Designing a minibinder against glycine cleavage system H protein

The target, glycine cleavage system H protein from the Terrabacteria group: MYPDDLRYTAEHEWVRSPGETEGSVRVGITHFAQEQLGDIVYVQLPAVGDELTAGGVCGELESTKSVSELFAPLTGTVTARNDELDAAPEQVNADPYGAGWMIEIVPADPGAVDQLLTADDYRSQVEG

The starting minibinder, 76 residues long: SEEERQEILKDILYEIVAILMKILNRYPDDPEAKEIKKKTRELLREVREREEVTEEAIRELIDLVIEVARFVRENQ

A model of the two together, with the target as the first chain:
Amino acid sequence: MYPDDLRYTAEHEWVRSPGETEGSVRVGITHFAQEQLGDIVYVQLPAVGDELTAGGVCGELESTKSVSELFAPLTGTVTARNDELDAAPEQVNADPYGAGWMIEIVPADPGAVDQLLTADDYRSQVEG
Amino acid sequence: SEEERQEILKDILYEIVAILMKILNRYPDDPEAKEIKKKTRELLREVREREEVTEEAIRELIDLVIEVARFVRENQ
Repeated sequence: MYPDDLRYTAEHEWVRSPGETEGSVRVGITHFAQEQLGDIVYVQLPAVGDELTAGGVCGELESTKSVSELFAPLTGTVTARNDELDAAPEQVNADPYGAGWMIEIVPADPGAVDQLLTADDYRSQVEG
Repeated sequence: SEEERQEILKDILYEIVAILMKILNRYPDDPEAKEIKKKTRELLREVREREEVTEEAIRELIDLVIEVARFVRENQ
């Protein structure tokens, strides 16, 4: 439920370092977040090349029950987006840490990833 | 009770909307599919905001189901 090799935000995003290329990180939402949202029917993600600010809104997830915003976990530039989610947004529910990945970014500050929550810290926040 | 009936109607509408979106998402670049998805999402958002399934919402849902069925047949 909380992969130990990831970093997390208080807004329920996960960050995998490295992403597909050296210097990038991969981003998605956690199992807890997709569970709270329910069946996801639409995903809007930033475009490759977009510049993001940590904590800023960069996308949108719509489920049958609610709309939730995707927050940038780090300041940086989008280098990849998961275009499969256009056709199959339910992958976010089915495999949030794998096929449900959303974007990759190159952080403006490579050290910022180490400031994100560990799995233990995130688990404590979610479970209290 | 009226609350129970509304909860059932919302559950039905949400399930049908999810099915329509799943079908339409299979055509991500098709302009007609995009337009129908927009209408479907607008209906979904209206029902969520009102927390009520009106007769108008039911009629719109039926029209969307018919529209999706015609779309799928034409893209067969």

The target site spans strand residues V41, Y42, E60, E62, S63, S66 and V67, loop residues D39, T64 and K65, and a helical patch of D86, A87, P89 and E90. The starting binder, our first working design, meets it with Y14, M21 and N25 from helix 1 and R41, L44, R45 and R48 from helix 2. Every structure and outcome here is a computed prediction, not a laboratory measurement.

1. What happens when binder helix 1 takes A18G and R26W? Result: The variant is expected to be a weaker binder and is set aside. Binder A18 only grazes target V41 and T64, as R26 does target A87, and the variant cannot be placed reliably. Glycine may loosen the helix, or tryptophan may fit poorly.

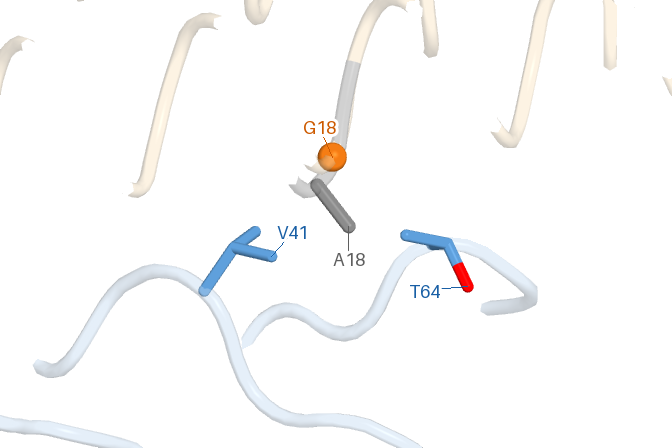
A18G beside target V41 and T64, with the old side chain gray, the new one orange and target residues blue. The close-ups each come from a single predicted structure, whose polar contacts are dashed; some don't hold up in repeat predictions, and the text doesn't count them.

2. What about R45E and R48V in helix 2? Result: They are expected to reduce affinity greatly and are dropped. Binder R45 forms salt bridges with target E60 and E62, while R48 pairs with target E62, hydrogen-bonds to the S63 backbone and rests against K65 and S66. No dependable complex emerges afterward, plausibly because glutamate repels the acidic patch and valine lacks arginine's reach and charge.

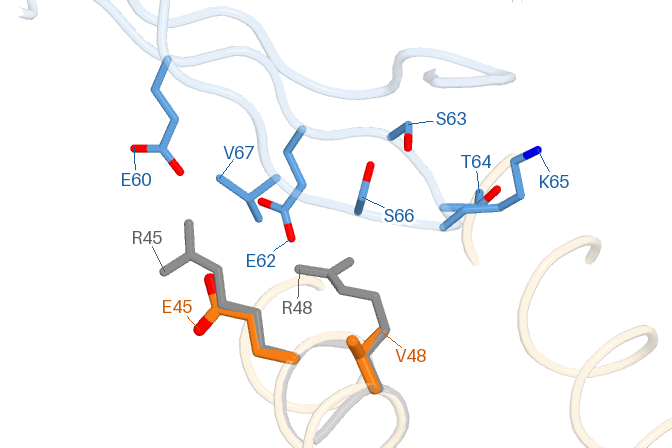
R45E and R48V, overlaid on the earlier pose, near target E60, E62 and S63.

3. How does the binder fare with R26N in helix 1 and R41F in helix 2? Result: It is predicted to bind far more weakly, so neither stays. Binder R41 lies against target Y42 and bridges to E60 and E62, whereas R26 hardly reaches the target. The new binding geometry is uncertain, but phenylalanine, however suited to a neighboring tyrosine, cannot supply salt bridges.

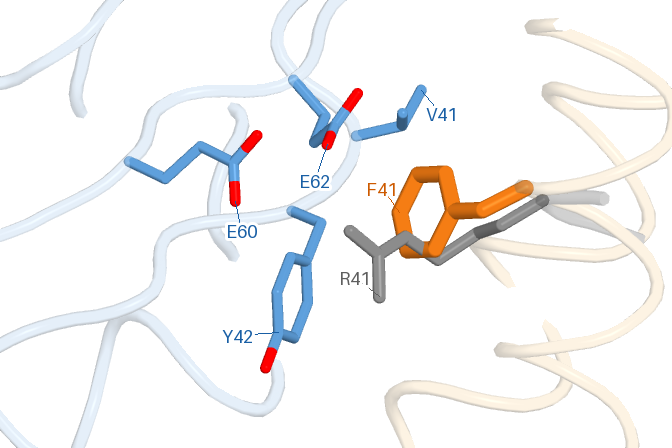
R41F with target V41, Y42, E60 and E62.

4. What follows from R41V with R48N? Result: This variant is expected to be a much weaker binder and is discarded. Both binder arginines pair with target E62, and without them no clear docking is found. Short, neutral side chains probably cannot satisfy this acidic strand.

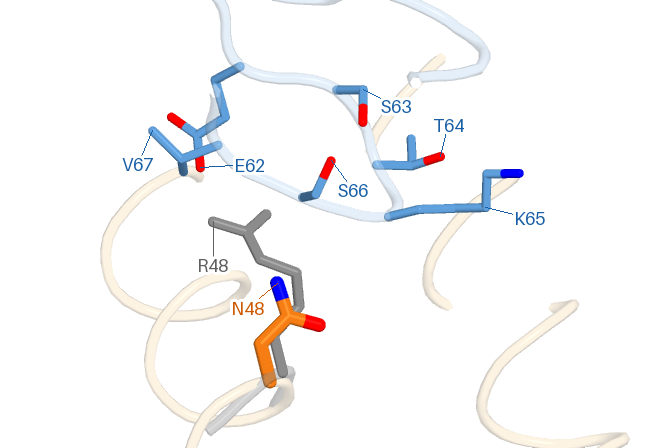
R48N, superimposed on the earlier pose, near target E62, S63, K65 and S66.

5. What if helix 1 carries Y14L and M21L? Result: Predicted affinity is about the same, and the working design stands. Binder L21 packs against target V41 as methionine does, suggesting that either aliphatic side chain serves. Binder L14 only brushes target T64, where tyrosine sits snugly, and binder R48 loses its packing against target E62 but keeps the salt bridge.

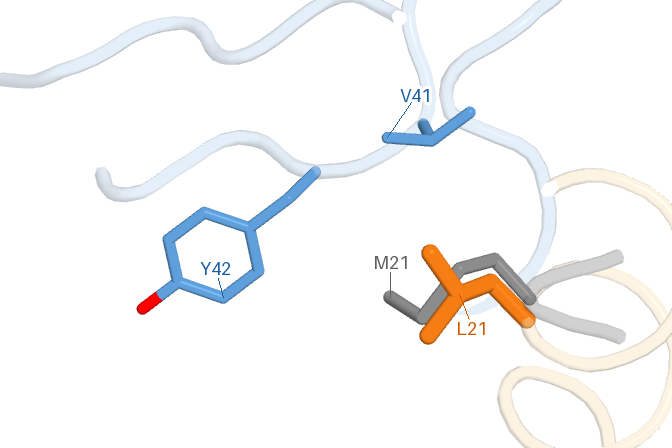
M21L beside target V41 and Y42.

6. Where do D11E in helix 1 and E49D in helix 2 lead? Result: Affinity is expected to stay essentially unchanged, and neither is kept. Both substitutions preserve charge, and neither position holds a lasting target contact before or after.

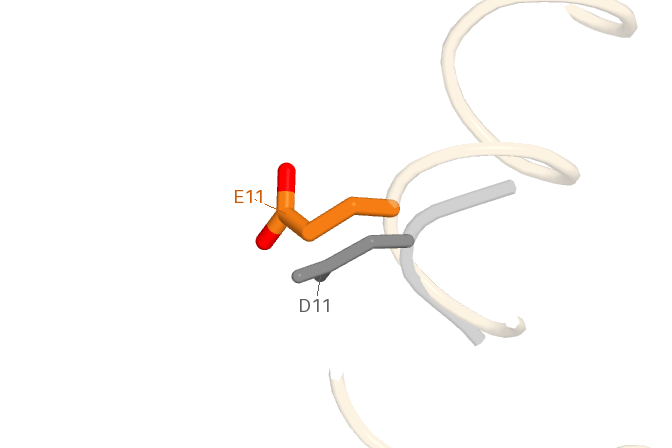
D11E, with no target residue close enough to draw.

7. How do M21F and R26L affect the binder? Result: It is predicted to bind more weakly, and the starting sequence remains the working design. Binder M21 rests on target V41, but the variant has no trustworthy placement. A rigid ring may fit less easily than methionine or leucine, or R26 may matter more than its faint contact with target A87 suggests.

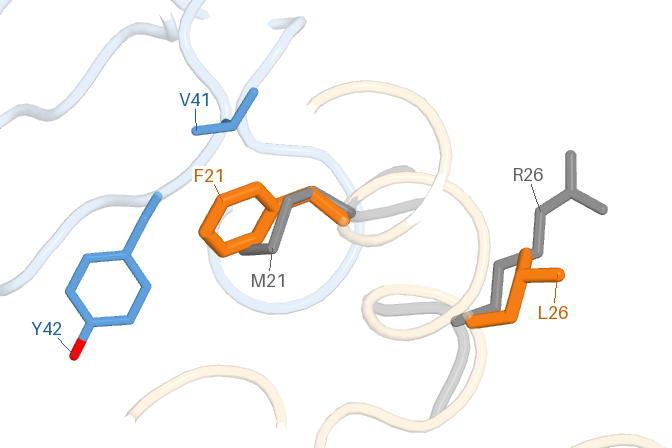
M21F and R26L, shown with target V41 and Y42.

8. What comes of A18V and K22R in helix 1? Result: The pair is expected to enhance affinity and enters the working design. Two glancing contacts give way to closer packing: binder V18 against target D39, and binder R22 against target E90. Binder R48 meanwhile loses its packing on target E62. Valine's modest bulk and arginine's reach toward an acid could each help, and their effects cannot be separated here.

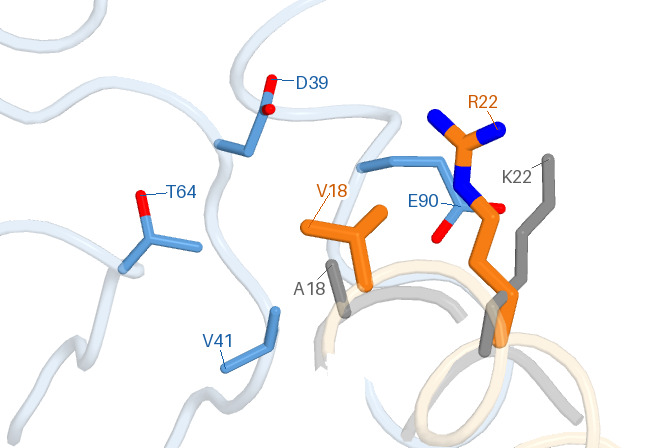
A18V and K22R with target D39, V41, T64 and E90.

9. What do V18N and R48Y do from here? Result: They are expected to reduce affinity sharply and are rejected. Binder V18 had met target D39, and R48 the target stretch around E62 and S63, but now no convincing arrangement appears. Tyrosine's lack of positive charge is a likely cause, though asparagine is also a poor helix former.

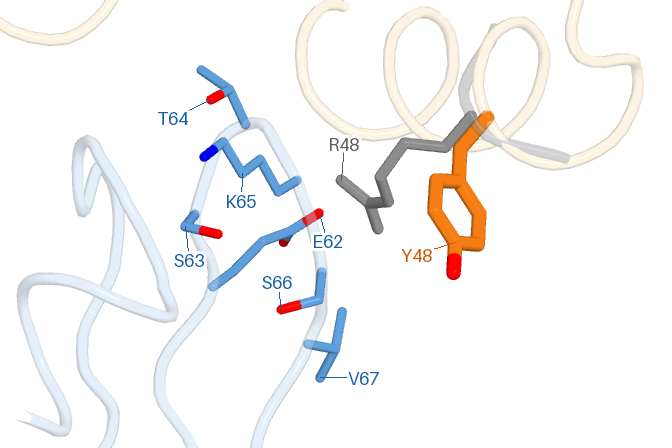
R48Y, laid over the earlier pose, near target E62, S63, K65 and S66.

10. What about N25G in helix 1 and D29G in the following loop? Result: The variant is predicted to bind more weakly and is not retained. Binder N25 hydrogen-bonds to the target V41 backbone and nestles against A87 and P89, whereas G25 merely skims target D86 and A87. Position 29 has no steady contact either way. Binder V18 shifts from target D39 to V41, M21 gains target Y42, and R22 forms a salt bridge with target E90, apparently without making up the loss.

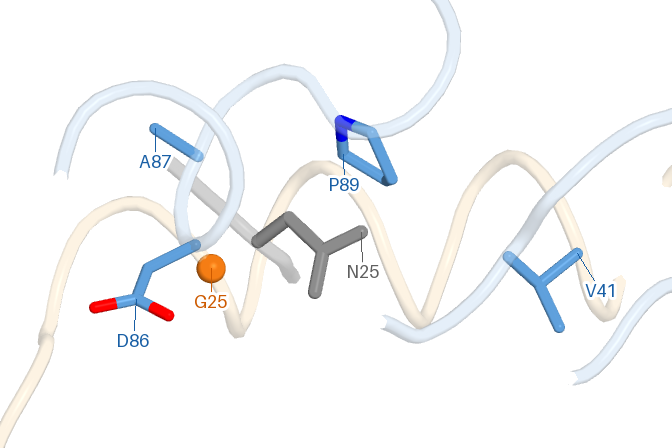
N25G with target V41, D86, A87 and P89.

11. How does the binder respond to Y14T and R41P? Result: It is expected to be a far weaker binder, so both are left behind. Binder Y14 had rested on target T64, and R41 had engaged target Y42, E60 and E62; the new contacts cannot be assigned. Proline removes the charge and probably distorts helix 2 as well.

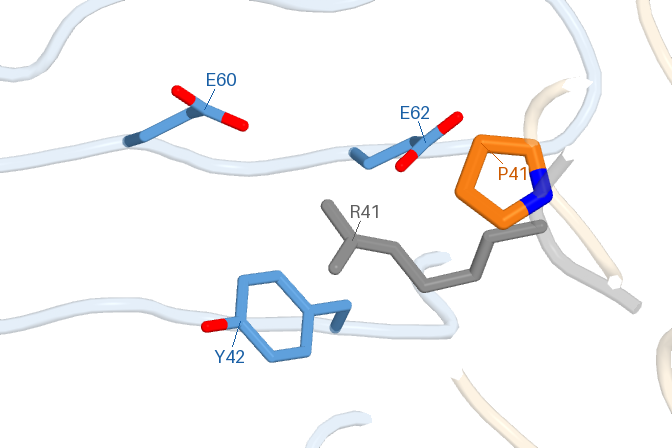
R41P, overlaid on the earlier pose, near target Y42, E60 and E62.

12. What if D11E comes with the loop substitution P28H? Result: The variant is predicted to bind more tightly and becomes the working design. Binder P28 scarcely reaches target D86, while histidine lies against both D86 and A87. Binder E11 still has no steady partner. A broader interface is a plausible explanation, although P28H is not tested alone.

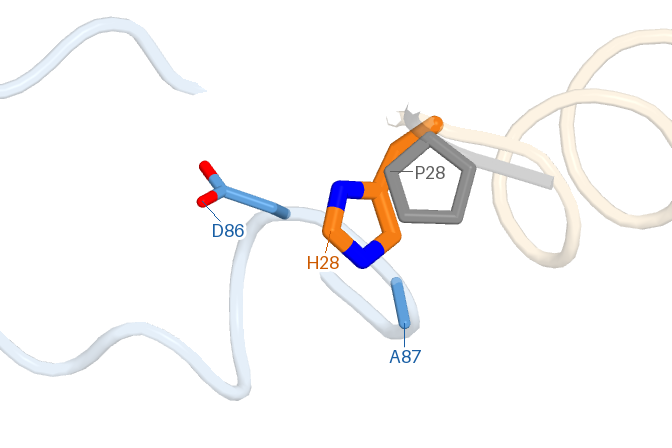
P28H beside target D86 and A87.

13. What is the effect of V18F with R45L? Result: The variant is predicted to bind much more weakly and is dropped. Binder V18 had contacted target D39, and R45 had paired with target E60 and E62; the variant finds no reliable fit. Leucine cannot form those salt bridges, and phenylalanine may crowd position 18.

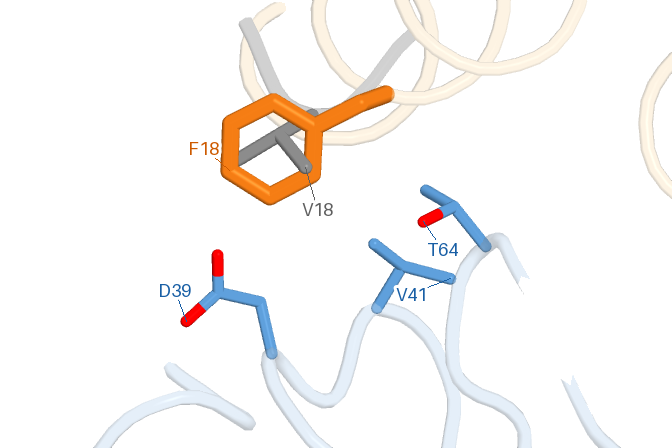
V18F with target D39, V41 and T64.

14. How do Y14L in helix 1 and I36L in helix 2 play out? Result: Together they are expected to enhance affinity, and both join the working design. Binder L14 touches target T64 more lightly than tyrosine, and position 36 holds no steady contact before or after. Binder R48 gains packing on target T64 as binder L44 loses it. These contacts do not clearly explain the gain.

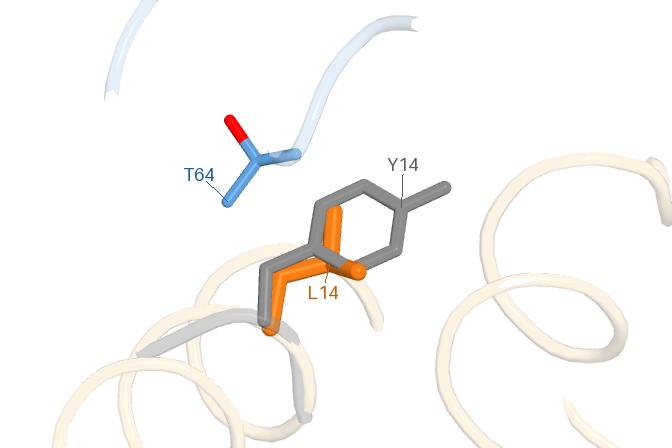
Y14L beside target T64.

15. What happens with L13A in helix 1 and T54S in a loop? Result: The variant is predicted to bind about equally well, and the working design stays. Neither binder position engages the target consistently, with either side chain.

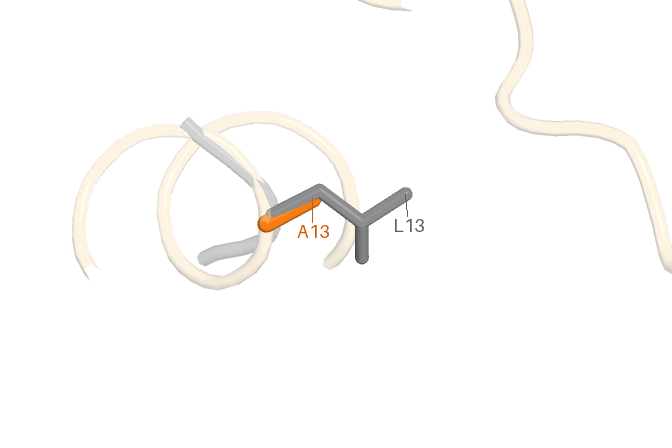
L13A, with no target residue near enough to show.

16. What do N25I and R48L bring? Result: They are expected to reduce affinity greatly and are not adopted. Binder N25 and R48 hydrogen-bond to the target backbone at V41 and S63 respectively, and R48 also pairs with target E62. The variant's placement is unresolved, probably because hydrocarbon side chains can make none of these bonds.

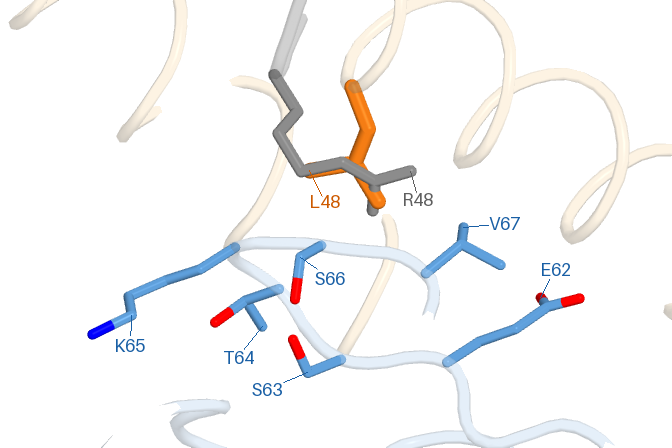
R48L with target E62, S63, T64, K65 and S66.

The best design is variant 14, which carries D11E, Y14L, A18V, K22R, P28H and I36L and is predicted to bind far more tightly than the start, with a confidently modelled interface. Its sequence: SEEERQEILKEILLEIVVILMRILNRYHDDPEAKELKKKTRELLREVREREEVTEEAIRELIDLVIEVARFVRENQ

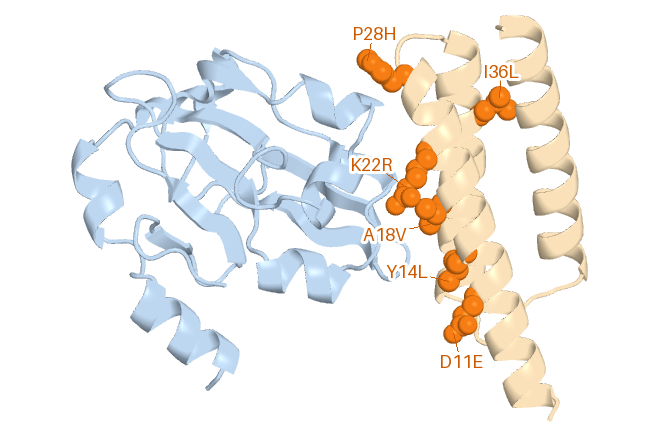
The final complex, with the target pale blue, the binder pale orange and side chains that differ from the start as orange spheres.

So what does this target want? The predictions favor long, positive side chains on helix 2. Binder R41, R45 and R48 all form salt bridges with target E62, against which binder L44 also packs. R41 additionally engages target Y42 and E60, and R48 holds the target S63 backbone. Every variant replacing one of these arginines is predicted to bind much more weakly, though each carries two substitutions.

Along helix 1 and its loop, the predictions favor moderate hydrophobic side chains on target V41: valine at binder position 18, which settles there in the final complex, and methionine or leucine at 21. They also favor binder N25 for its backbone hydrogen bond, R22 against target E90, and H28 against target D86 and A87. On the evidence of paired substitutions, they disfavor neutral or acidic replacements for the helix 2 arginines, glycine at 18 or 25, phenylalanine at 18 or 21, and possibly the loss of R26.